# Mutating a minibinder against a Ktedonobacter ester cyclase

The target is an ester cyclase from Ktedonobacter.

Target sequence: MVIHDAATLVRTLYSLYNAHQTDADWLDKISMLVSENCEALNASTGHICRGKEGFKQCLLNWSIAFPESSNEITNVVATNDQAAVEFISRGTHSGVLHTLKGDIQPTNRKIELRCCDVYRISNNEIVTQHSYYDALGLREQLGLTPARQGQRGESPQQE

Starting binder: MELTPEQKKRRAYRKKVRIMKKFLKKELEALLEEKRAGDNSEELREQIESVKSSLEYLEKQDN

Predicted structure:
């Protein structure tokens, strides 16, 4: 007999993440929701965190870059074995953010980032996570977008 | 023993840093092994530099 466990599982995941400042065991609890063969893809960068250990490492990376971060669910759509979670990720960028293109040093800026994660679930464990977010919006909120030449001065002469 | 909210946050952050340092040290060793096995790609070199930079940052957090 199968119940819609996918929605409950992902809501539990976000609740555990949101306890990262106060529950010393939050990562171990999250790892119990994740398959040994899990693949977590960041769709903006192409980076894949693999297995329970990789999944934990990726959550640590974010929670260290944003030590007071939270992920507020705004919508959950689920089937028996899939869930899409829309959420707002909030925090202050007070730690180093590790990316494939290098580290982003703390900017101390606050973010409010609209995100969507899509999950596949098997045997009551997450087997894939695909994370989607506005990467340009993140860079803009952190003050890292390149200056447009016309906005900061005259464009080069076209001669 | 009852910790203040600030003491709980500091303890939780220190634990995150400790665990992350362990992950990064393992990752660095695996990347160096790939390099020793003959991978001279620019991508591998950039990955090694990135992991070293993250470790350096986290070591400063203990200071």
């Amino acid at each position: 007999m199968v119940i819609h466990d996918a929605a409950t599982l992902v809501r539990t995941l976000y609740s555990l993440y949101n306890a990262h400042q106060t529950d010393a065991d939050w990562l171990d609890k999250i790892s119990m929701l994740v398959s040994e063969n899990c693949e977590a893809l960041n769709a903006s960068t192409g980076h894949i965190c693999r297995g329970k250990e990789g999944f934990k490492q990726c959550l640590l990376n974010w929670s260290i870059a944003f030590p007071e971060s939270s992920n507020e669910i705004t919508n959950v759509v689920a089937t028996n074995d899939q869930a899409a979670v829309e959420f707002i990720s909030r925090g202050t960028h007070s730690g180093v953010l590790h990316t494939l293109k290098g580290d982003i040093q703390p900017t101390n800026r606050k973010i409010e980032l609209r995100c969507c994660d899509v999950y596949r679930i098997s045997n009551n464990e997450i087997v894939t996570q695909h994370s989607y977010y506005d990467a340009l919006g993140l860079r803009e909120q952190l003050g890292l977008t390149p200056a447009r030449q016309g906005q900061r001065g005259e464009s080069p002469q076209q001669e | 023993m009852e910790l203040t909210p600030e003491q709980k946050k500091r303890r939780a952050y220190r634990k995150k840093v400790r665990i992350m340092k362990k992950f990064l040290k393992k990752e660095l060793e695996a990347l160096l092994e790939e390099k020793r096995a003959g991978d001279n790609s620019e991508e591998l070199r950039e990955q090694i530099e990135s992991v070293k930079s993250s470790l350096e940052y986290l070591e400063k957090q203990d200071n």

All structures and binding effects described here come from computation, not measurement.

## Round 1: Q to A at position 47

The binder's Q47, on its second helix, makes no lasting contact with the target. Predicted affinity is essentially unchanged, and the starting design remains the incumbent. Alanine makes no steady contact either, so there is apparently little to gain or lose.

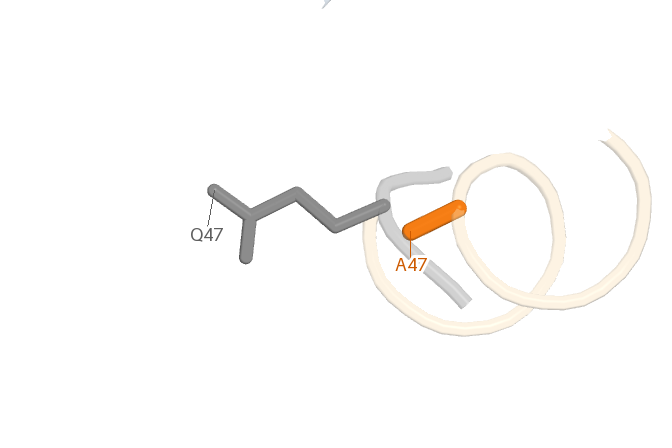
Q to A at position 47, with no target residue near enough to draw; close-ups show old side chains in gray, new ones in orange and target residues in blue. These views use one predicted model apiece and draw its polar contacts as dashes; a bond that most other predictions lack is treated as absent in the text.

## Round 2: K to R at position 15, K to I at 16, F to D at 23, S to A at 50

On the first helix, K15 hydrogen-bonds to the backbone of target A24, and F23 lies against target E53, Q57 and L60. K16 hydrogen-bonds to target H20 and the S63 backbone while packing against W26, L60, S63 and I64. S50, on the second helix, grazes the target's loop around H98.

Predicted affinity falls sharply, and no reliable binding mode emerges. Isoleucine cannot reproduce lysine's side-chain hydrogen bonds, and aspartate may repel target E53, but the causes cannot be separated.

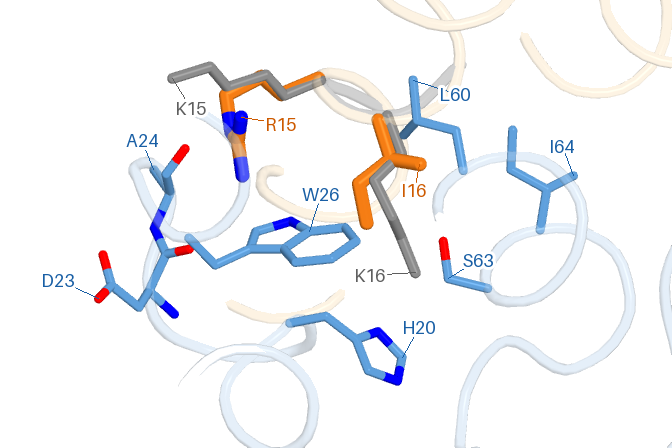
K to I at position 16 and K to R at 15, overlaid on the earlier pose near target H20, A24 and W26.

## Round 3: K to E at position 9, K to E at 16, E to Q at 27, V to S at 51

Alongside K16 and its hydrogen bonds, K9 touches target Q21 and forms a salt bridge with E68. Binder E27 hydrogen-bonds to target Q57, and V51 brushes target H98.

The variant is predicted to bind far more weakly and cannot be placed with confidence. The charge reversals are plausible causes, since glutamate can neither pair with target E68 nor donate a hydrogen bond to a backbone carbonyl.

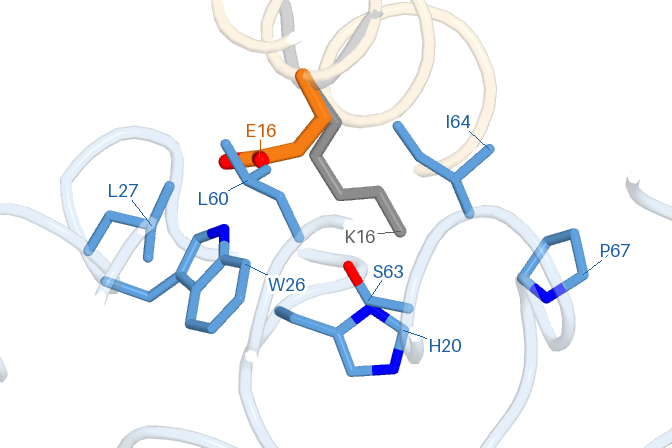
K to E at position 16, overlaid on the earlier pose near target H20, W26 and S63.

## Round 4: F to G at position 23

The ring of F23 covers E53, Q57 and L60 on a target helix. Removing it leaves predicted affinity about level, and the incumbent stays. Glycine only skims target Q57, and binder S54 loses its backbone hydrogen bond to target D103. The ring seems to contribute less than its contacts suggest.

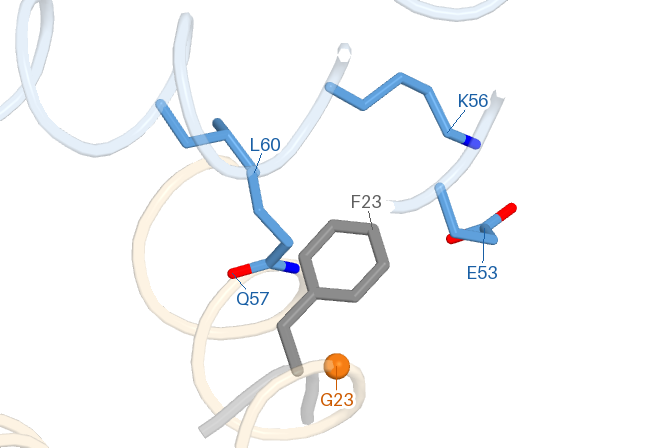
F to G at position 23, beside target E53, K56, Q57 and L60.

## Round 5: Q to E at position 7, I to V at 19

Binder Q7 has no steady partner, while I19 rests on target L60. The pair is expected to make little difference and is not kept. E7 stays out of contact, and V19 still reaches L60, so the smaller hydrophobic side chain appears sufficient.

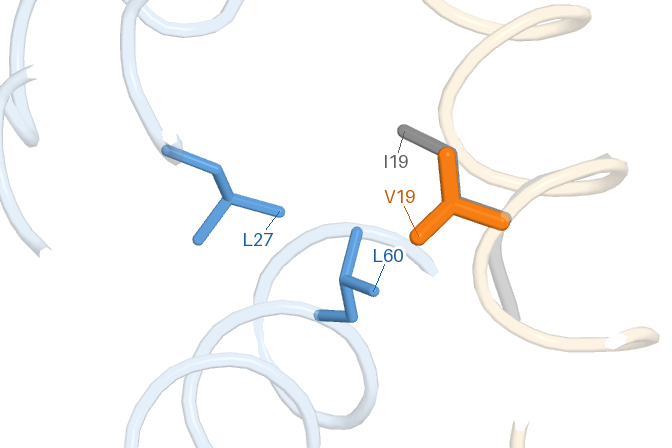
I to V at position 19, beside target L27 and L60.

## Round 6: K to E at position 16, F to R at 23, L to V at 24, Y to Q at 57

K16 and F23 both lean on target L60, and L24 grazes target Q57. On the second helix, binder Y57 lies against the target's loop residues G95, V96 and P106.

These mutations are expected to hurt badly, and the model finds no convincing pose. Losing the lysine and the tyrosine ring together may undermine both helices at once.

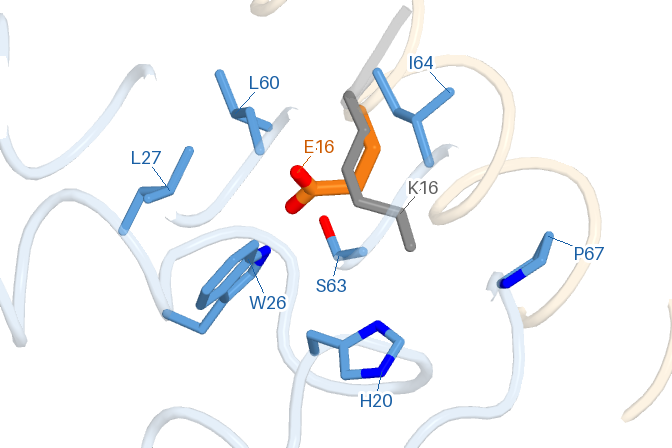
K to E at position 16, superimposed on the earlier pose among target H20, L60 and I64.

## Round 7: A to E at position 12, K to A at 16, I to V at 19, S to E at 54

A12 touches target Q21, K16 reaches target H20 and S63, and I19 meets target L60. S54 hydrogen-bonds to target H98 and D103.

Predicted affinity holds roughly steady, so the incumbent stands. The binder, however, sits differently: E12 now meets target L60, A16 meets Q57, V19 meets E53, and E54 hydrogen-bonds to H47. Because this is another interface, the tie does not show that K16 is dispensable in the original one.

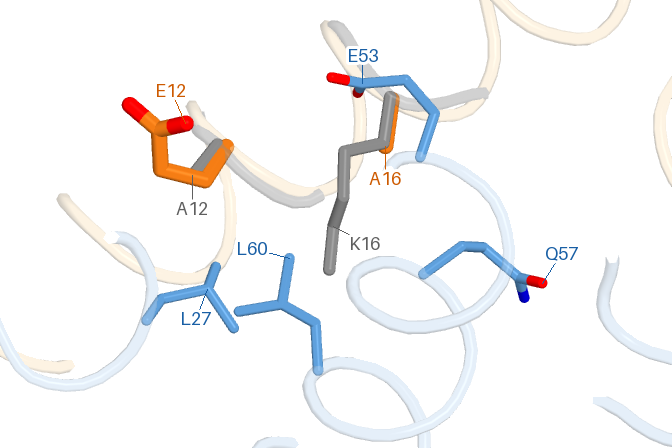
K to A at position 16 and A to E at 12, with the old binder laid onto the new pose near target E53, Q57 and L60.

## Round 8: K to L at position 9, V to A at 17

K9 forms the salt bridge with target E68, and V17 lightly touches target I64. Predicted affinity falls. L9 packs against target Q21 and E68, while A17 still brushes I64. The lost charge pairing is the likelier cause, although the two mutations are not tested apart.

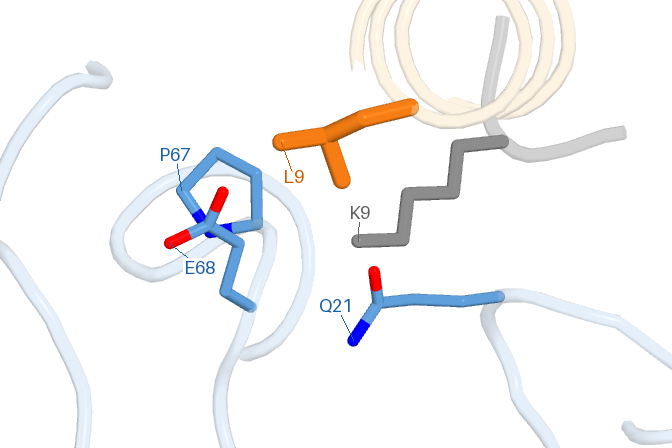
K to L at position 9, beside target Q21, P67 and E68.

## Round 9: K to G at position 16, L to D at 24, S to H at 53, S to A at 54

Besides the well-connected K16 and the marginal L24, this round changes two serines. S53 hydrogen-bonds to target D103, and S54 to both H98 and D103.

The variant is predicted to bind more weakly. G16 only grazes target L60 and I64, and D24 has no steady partner. Binder H53 and A54 rest against target D103 and H98, respectively, without hydrogen bonds. Simple contact seems a poor substitute for the polar interactions lost from both helices.

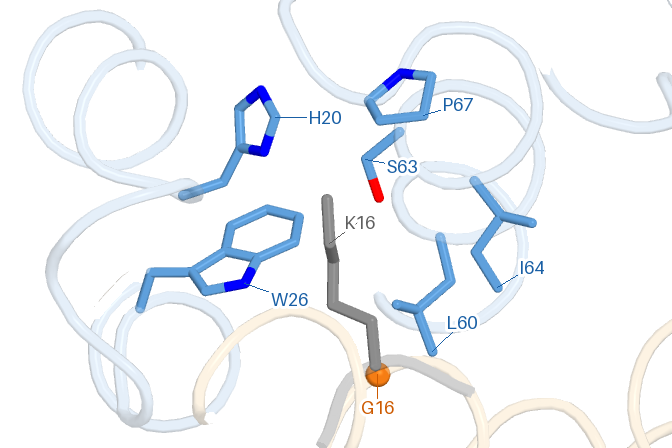
K to G at position 16, among target H20, W26, L60, S63 and I64.

## Round 10: E to M at position 46, Y to W at 57

Binder E46 has no steady target contact, and Y57 packs against target G95, V96 and P106. Predicted affinity rises sharply, making this variant the new incumbent.

W57 meets the same residues, and M46 brushes target K101. Binder S50 now packs against target G102, while Y13 loses its packing on target I64 and K16 its packing on S63. Tryptophan's broader ring probably covers the glycine, valine and proline surface better, though methionine may share the credit.

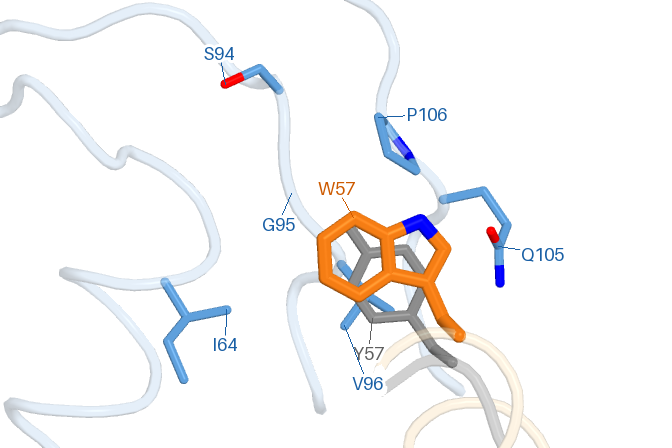
Y to W at position 57, against target G95, V96 and P106.

## Round 11: A to F at position 12, K to A at 16

In the new incumbent, A12 skims target H20 and Q21, and K16 retains its hydrogen bonds to target H20 and S63. A steep fall in predicted affinity follows, with no dependable pose. Alanine gives up lysine's reach and bonding, and phenylalanine may crowd the neighboring target loop.

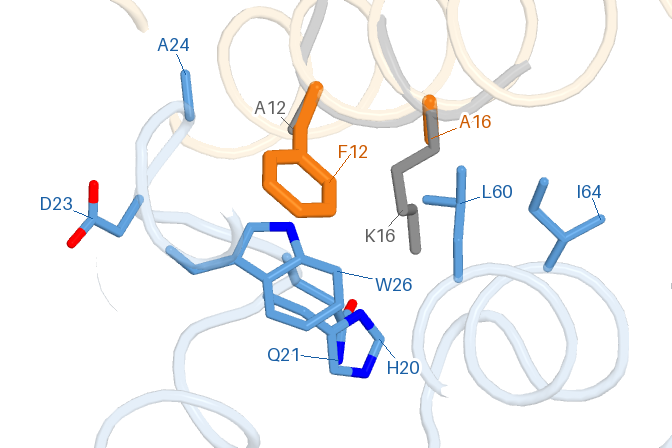
K to A at position 16 and A to F at 12, overlaid on the earlier pose near target H20, Q21 and W26.

## Round 12: F to R at position 23, M to D at 46, S to T at 50, W to L at 57

F23 lies along the target helix from E53 to L60, M46 brushes target K101, and W57 covers target G95, V96 and P106. S50 fits against target G102 and hydrogen-bonds to H98 and the backbones of T99 and D103.

The combination is expected to hurt greatly, and the binder's placement becomes uncertain. Leucine lacks tryptophan's flat face, and threonine's extra methyl group may not fit the serine's close surroundings.

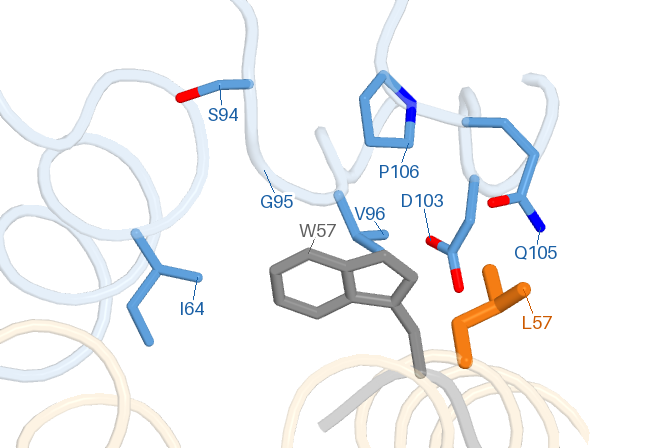
W to L at position 57, near target G95, V96 and P106.

## Round 13: Q to A at position 47

In the current incumbent, Q47 lightly touches target L100. Predicted affinity rises, and the alanine is carried forward. A47 packs against L100, and binder M46 settles onto target K101.

This same mutation is neutral in round 1. Position 47 now lies within reach of the target loop, where a small nonpolar side chain probably allows a closer fit. A mutation's value can depend on the changes that precede it.

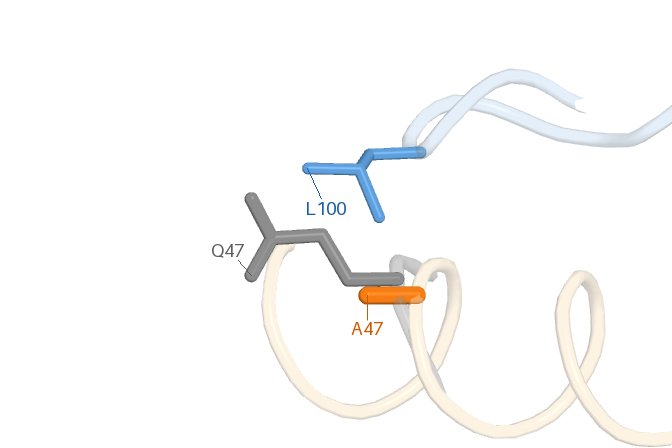
Q to A at position 47, beside target L100.

## Round 14: I to L at position 19, K to S at 25, E to D at 27, V to T at 51

I19 rests on target L60, and K25 has no steady partner. E27 now hydrogen-bonds to target H98, which V51 also packs against. The variant is predicted to bind more tightly and becomes the incumbent.

D27 hydrogen-bonds to target Q57, and the backbones of binder A47 and target L100 form a new hydrogen bond. L19 grazes target L27 and L60, T51 grazes target H98 and L100, S25 stays out of contact, and F23 loses target K56. Better seating against the loop may explain the gain, but no single mutation can be credited.

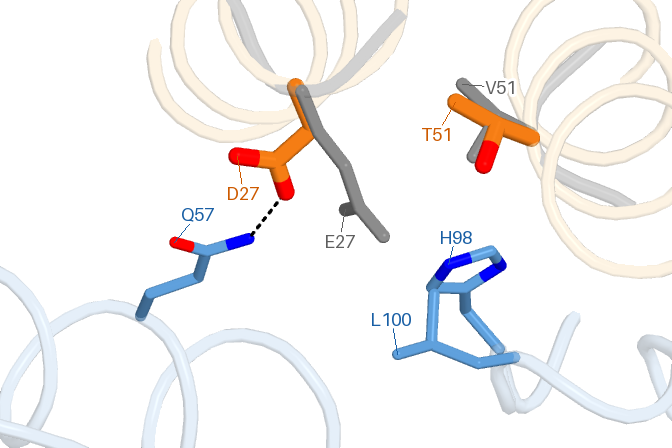
E to D at position 27 and V to T at 51, near target Q57, H98 and L100.

## Round 15: K to W at position 9, T to V at 51, W to F at 57, L to D at 58

K9 touches target Q21, T51 skims target H98 and L100, W57 covers target G95, V96 and P106, and L58 packs against target I64. Predicted affinity falls a long way.

F57 keeps only target V96, D58 trades I64 for a glancing contact with H98, and V51 loses touch. A47's backbone bond disappears, as does packing by K15 and L24. W9 hydrogen-bonds to target Q21, and both W9 and Y13 reach target P67, but these gains apparently cannot offset the losses along the second helix.

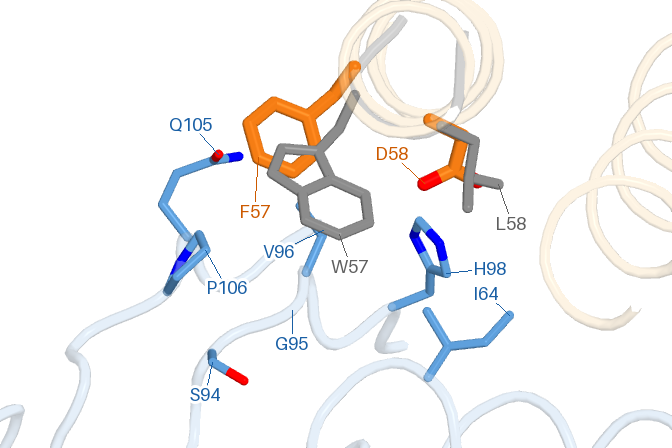
W to F at position 57 and L to D at 58, near target I64, V96, H98 and P106.

## Round 16: S to A at position 53

Binder S53 hydrogen-bonds to target D103. Predicted affinity hardly moves, and the incumbent keeps its serine. A53 skims target D103 and Q105, and S54 also loses a hydrogen bond to D103. These bonds seem to add little, perhaps because water can satisfy the same groups.

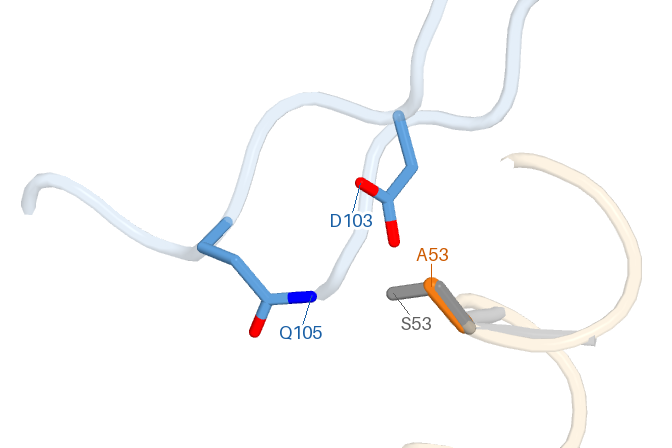
S to A at position 53, beside target D103 and Q105.

## Round 17: R to M at position 11, K to H at 16, M to I at 20, F to R at 23

R11 grazes target A24, and K16 bonds to target H20 and S63. M20 spreads across target Q57, L60, N61 and I64, next to the patch under F23.

Much weaker binding is predicted, with no trustworthy pose. Histidine and isoleucine lack the reach of lysine and methionine, which may spoil the fit along the target helix, though the other mutations could contribute.

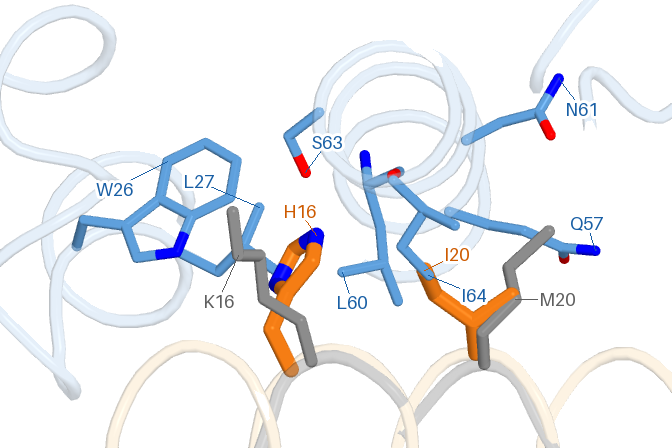
K to H at position 16 and M to I at 20, overlaid on the earlier pose near target W26, L60 and I64.

## Round 18: F to M at position 23, W to M at 57

F23 contacts target E53, Q57 and L60, while W57 contacts target G95, V96 and P106. Replacing both rings is expected to hurt severely.

M23 loses target L60, and M57 retains only target V96. A47 lets go of target L100 and L24 of H98, although A12 and Y13 gain contacts. Since even glycine is tolerated at position 23 in the starting design, losing tryptophan is the more likely cause.

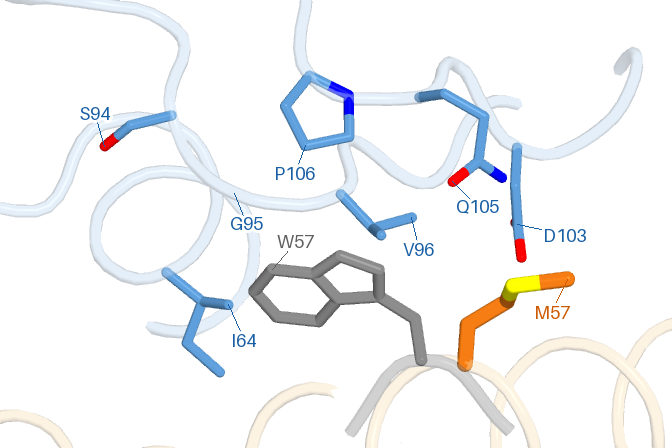
W to M at position 57, near target G95, V96 and P106.

## Round 19: A to M at position 12, L to R at 19, S to T at 50, S to T at 53

A12 sits near target H20, Q21 and T22, and L19 near target L27 and L60. S50 bonds to target H98, T99 and D103, and S53 to D103.

Predicted affinity falls steeply, and the model settles on no credible arrangement. Every replacement is larger, so crowding is plausible, and arginine also puts a charge beside the target's leucines.

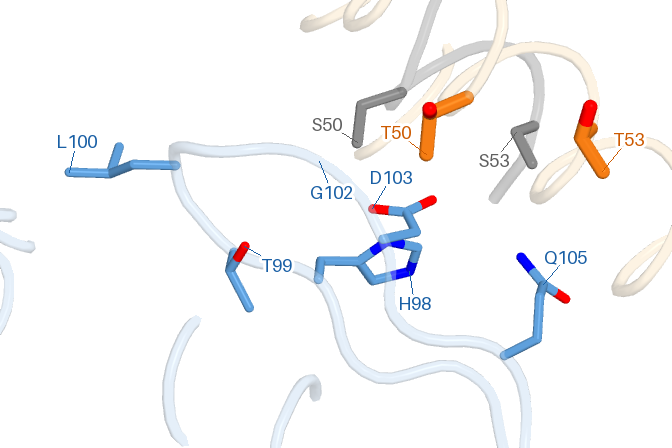
S to T at positions 50 and 53, near target H98, T99, G102 and D103.

## The final design

The best design is the incumbent from round 14, which also carries the mutations of rounds 10 and 13. Its modelled interface is confident, and it is predicted to bind far more tightly than the starting design.

Final binder: MELTPEQKKRRAYRKKVRLMKKFLSKDLEALLEEKRAGDNSEELRMAIESTKSSLEWLEKQDN

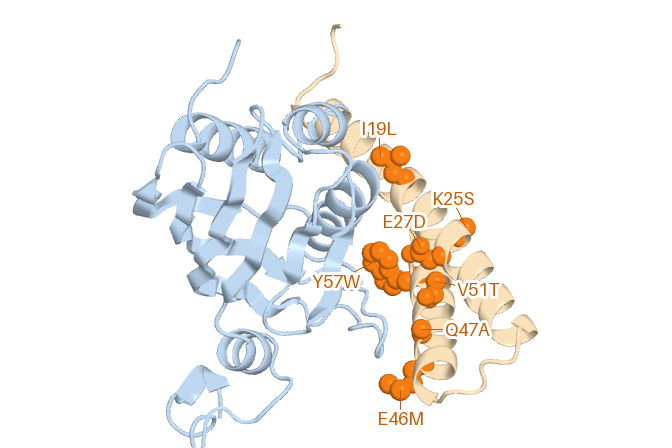
The final complex, with the target in pale blue, the binder in pale orange and side chains that differ from the start as orange spheres.

## What this target wants from a binder

On the binder's first helix, the predictions favor lysine at position 16, whose long chain packs against target W26, L60 and I64 and whose tip can hydrogen-bond. Every variant lacking it loses predicted affinity or changes pose, although each carries other mutations. M20 supplies flexible hydrophobic packing beside it, with K9, K15 and D27 making flanking contacts. F23 seems less important.

On the second helix, the predictions favor a broad tryptophan ring at position 57 against target G95, V96 and P106, with hydrophobic L58 against target I64. The target loop from H98 to D103 appears to suit small side chains: alanine at 47 for close approach, and serines at 50 and 54 for hydrogen bonds. The hydroxyl at 53 appears optional.

The clearest things to avoid are replacing K16 and shrinking W57. Added bulk at binder positions 12 and 50, and new charges at 19, 23 and 58, also accompany large predicted losses, but only in combination with other mutations, so those cautions are less certain.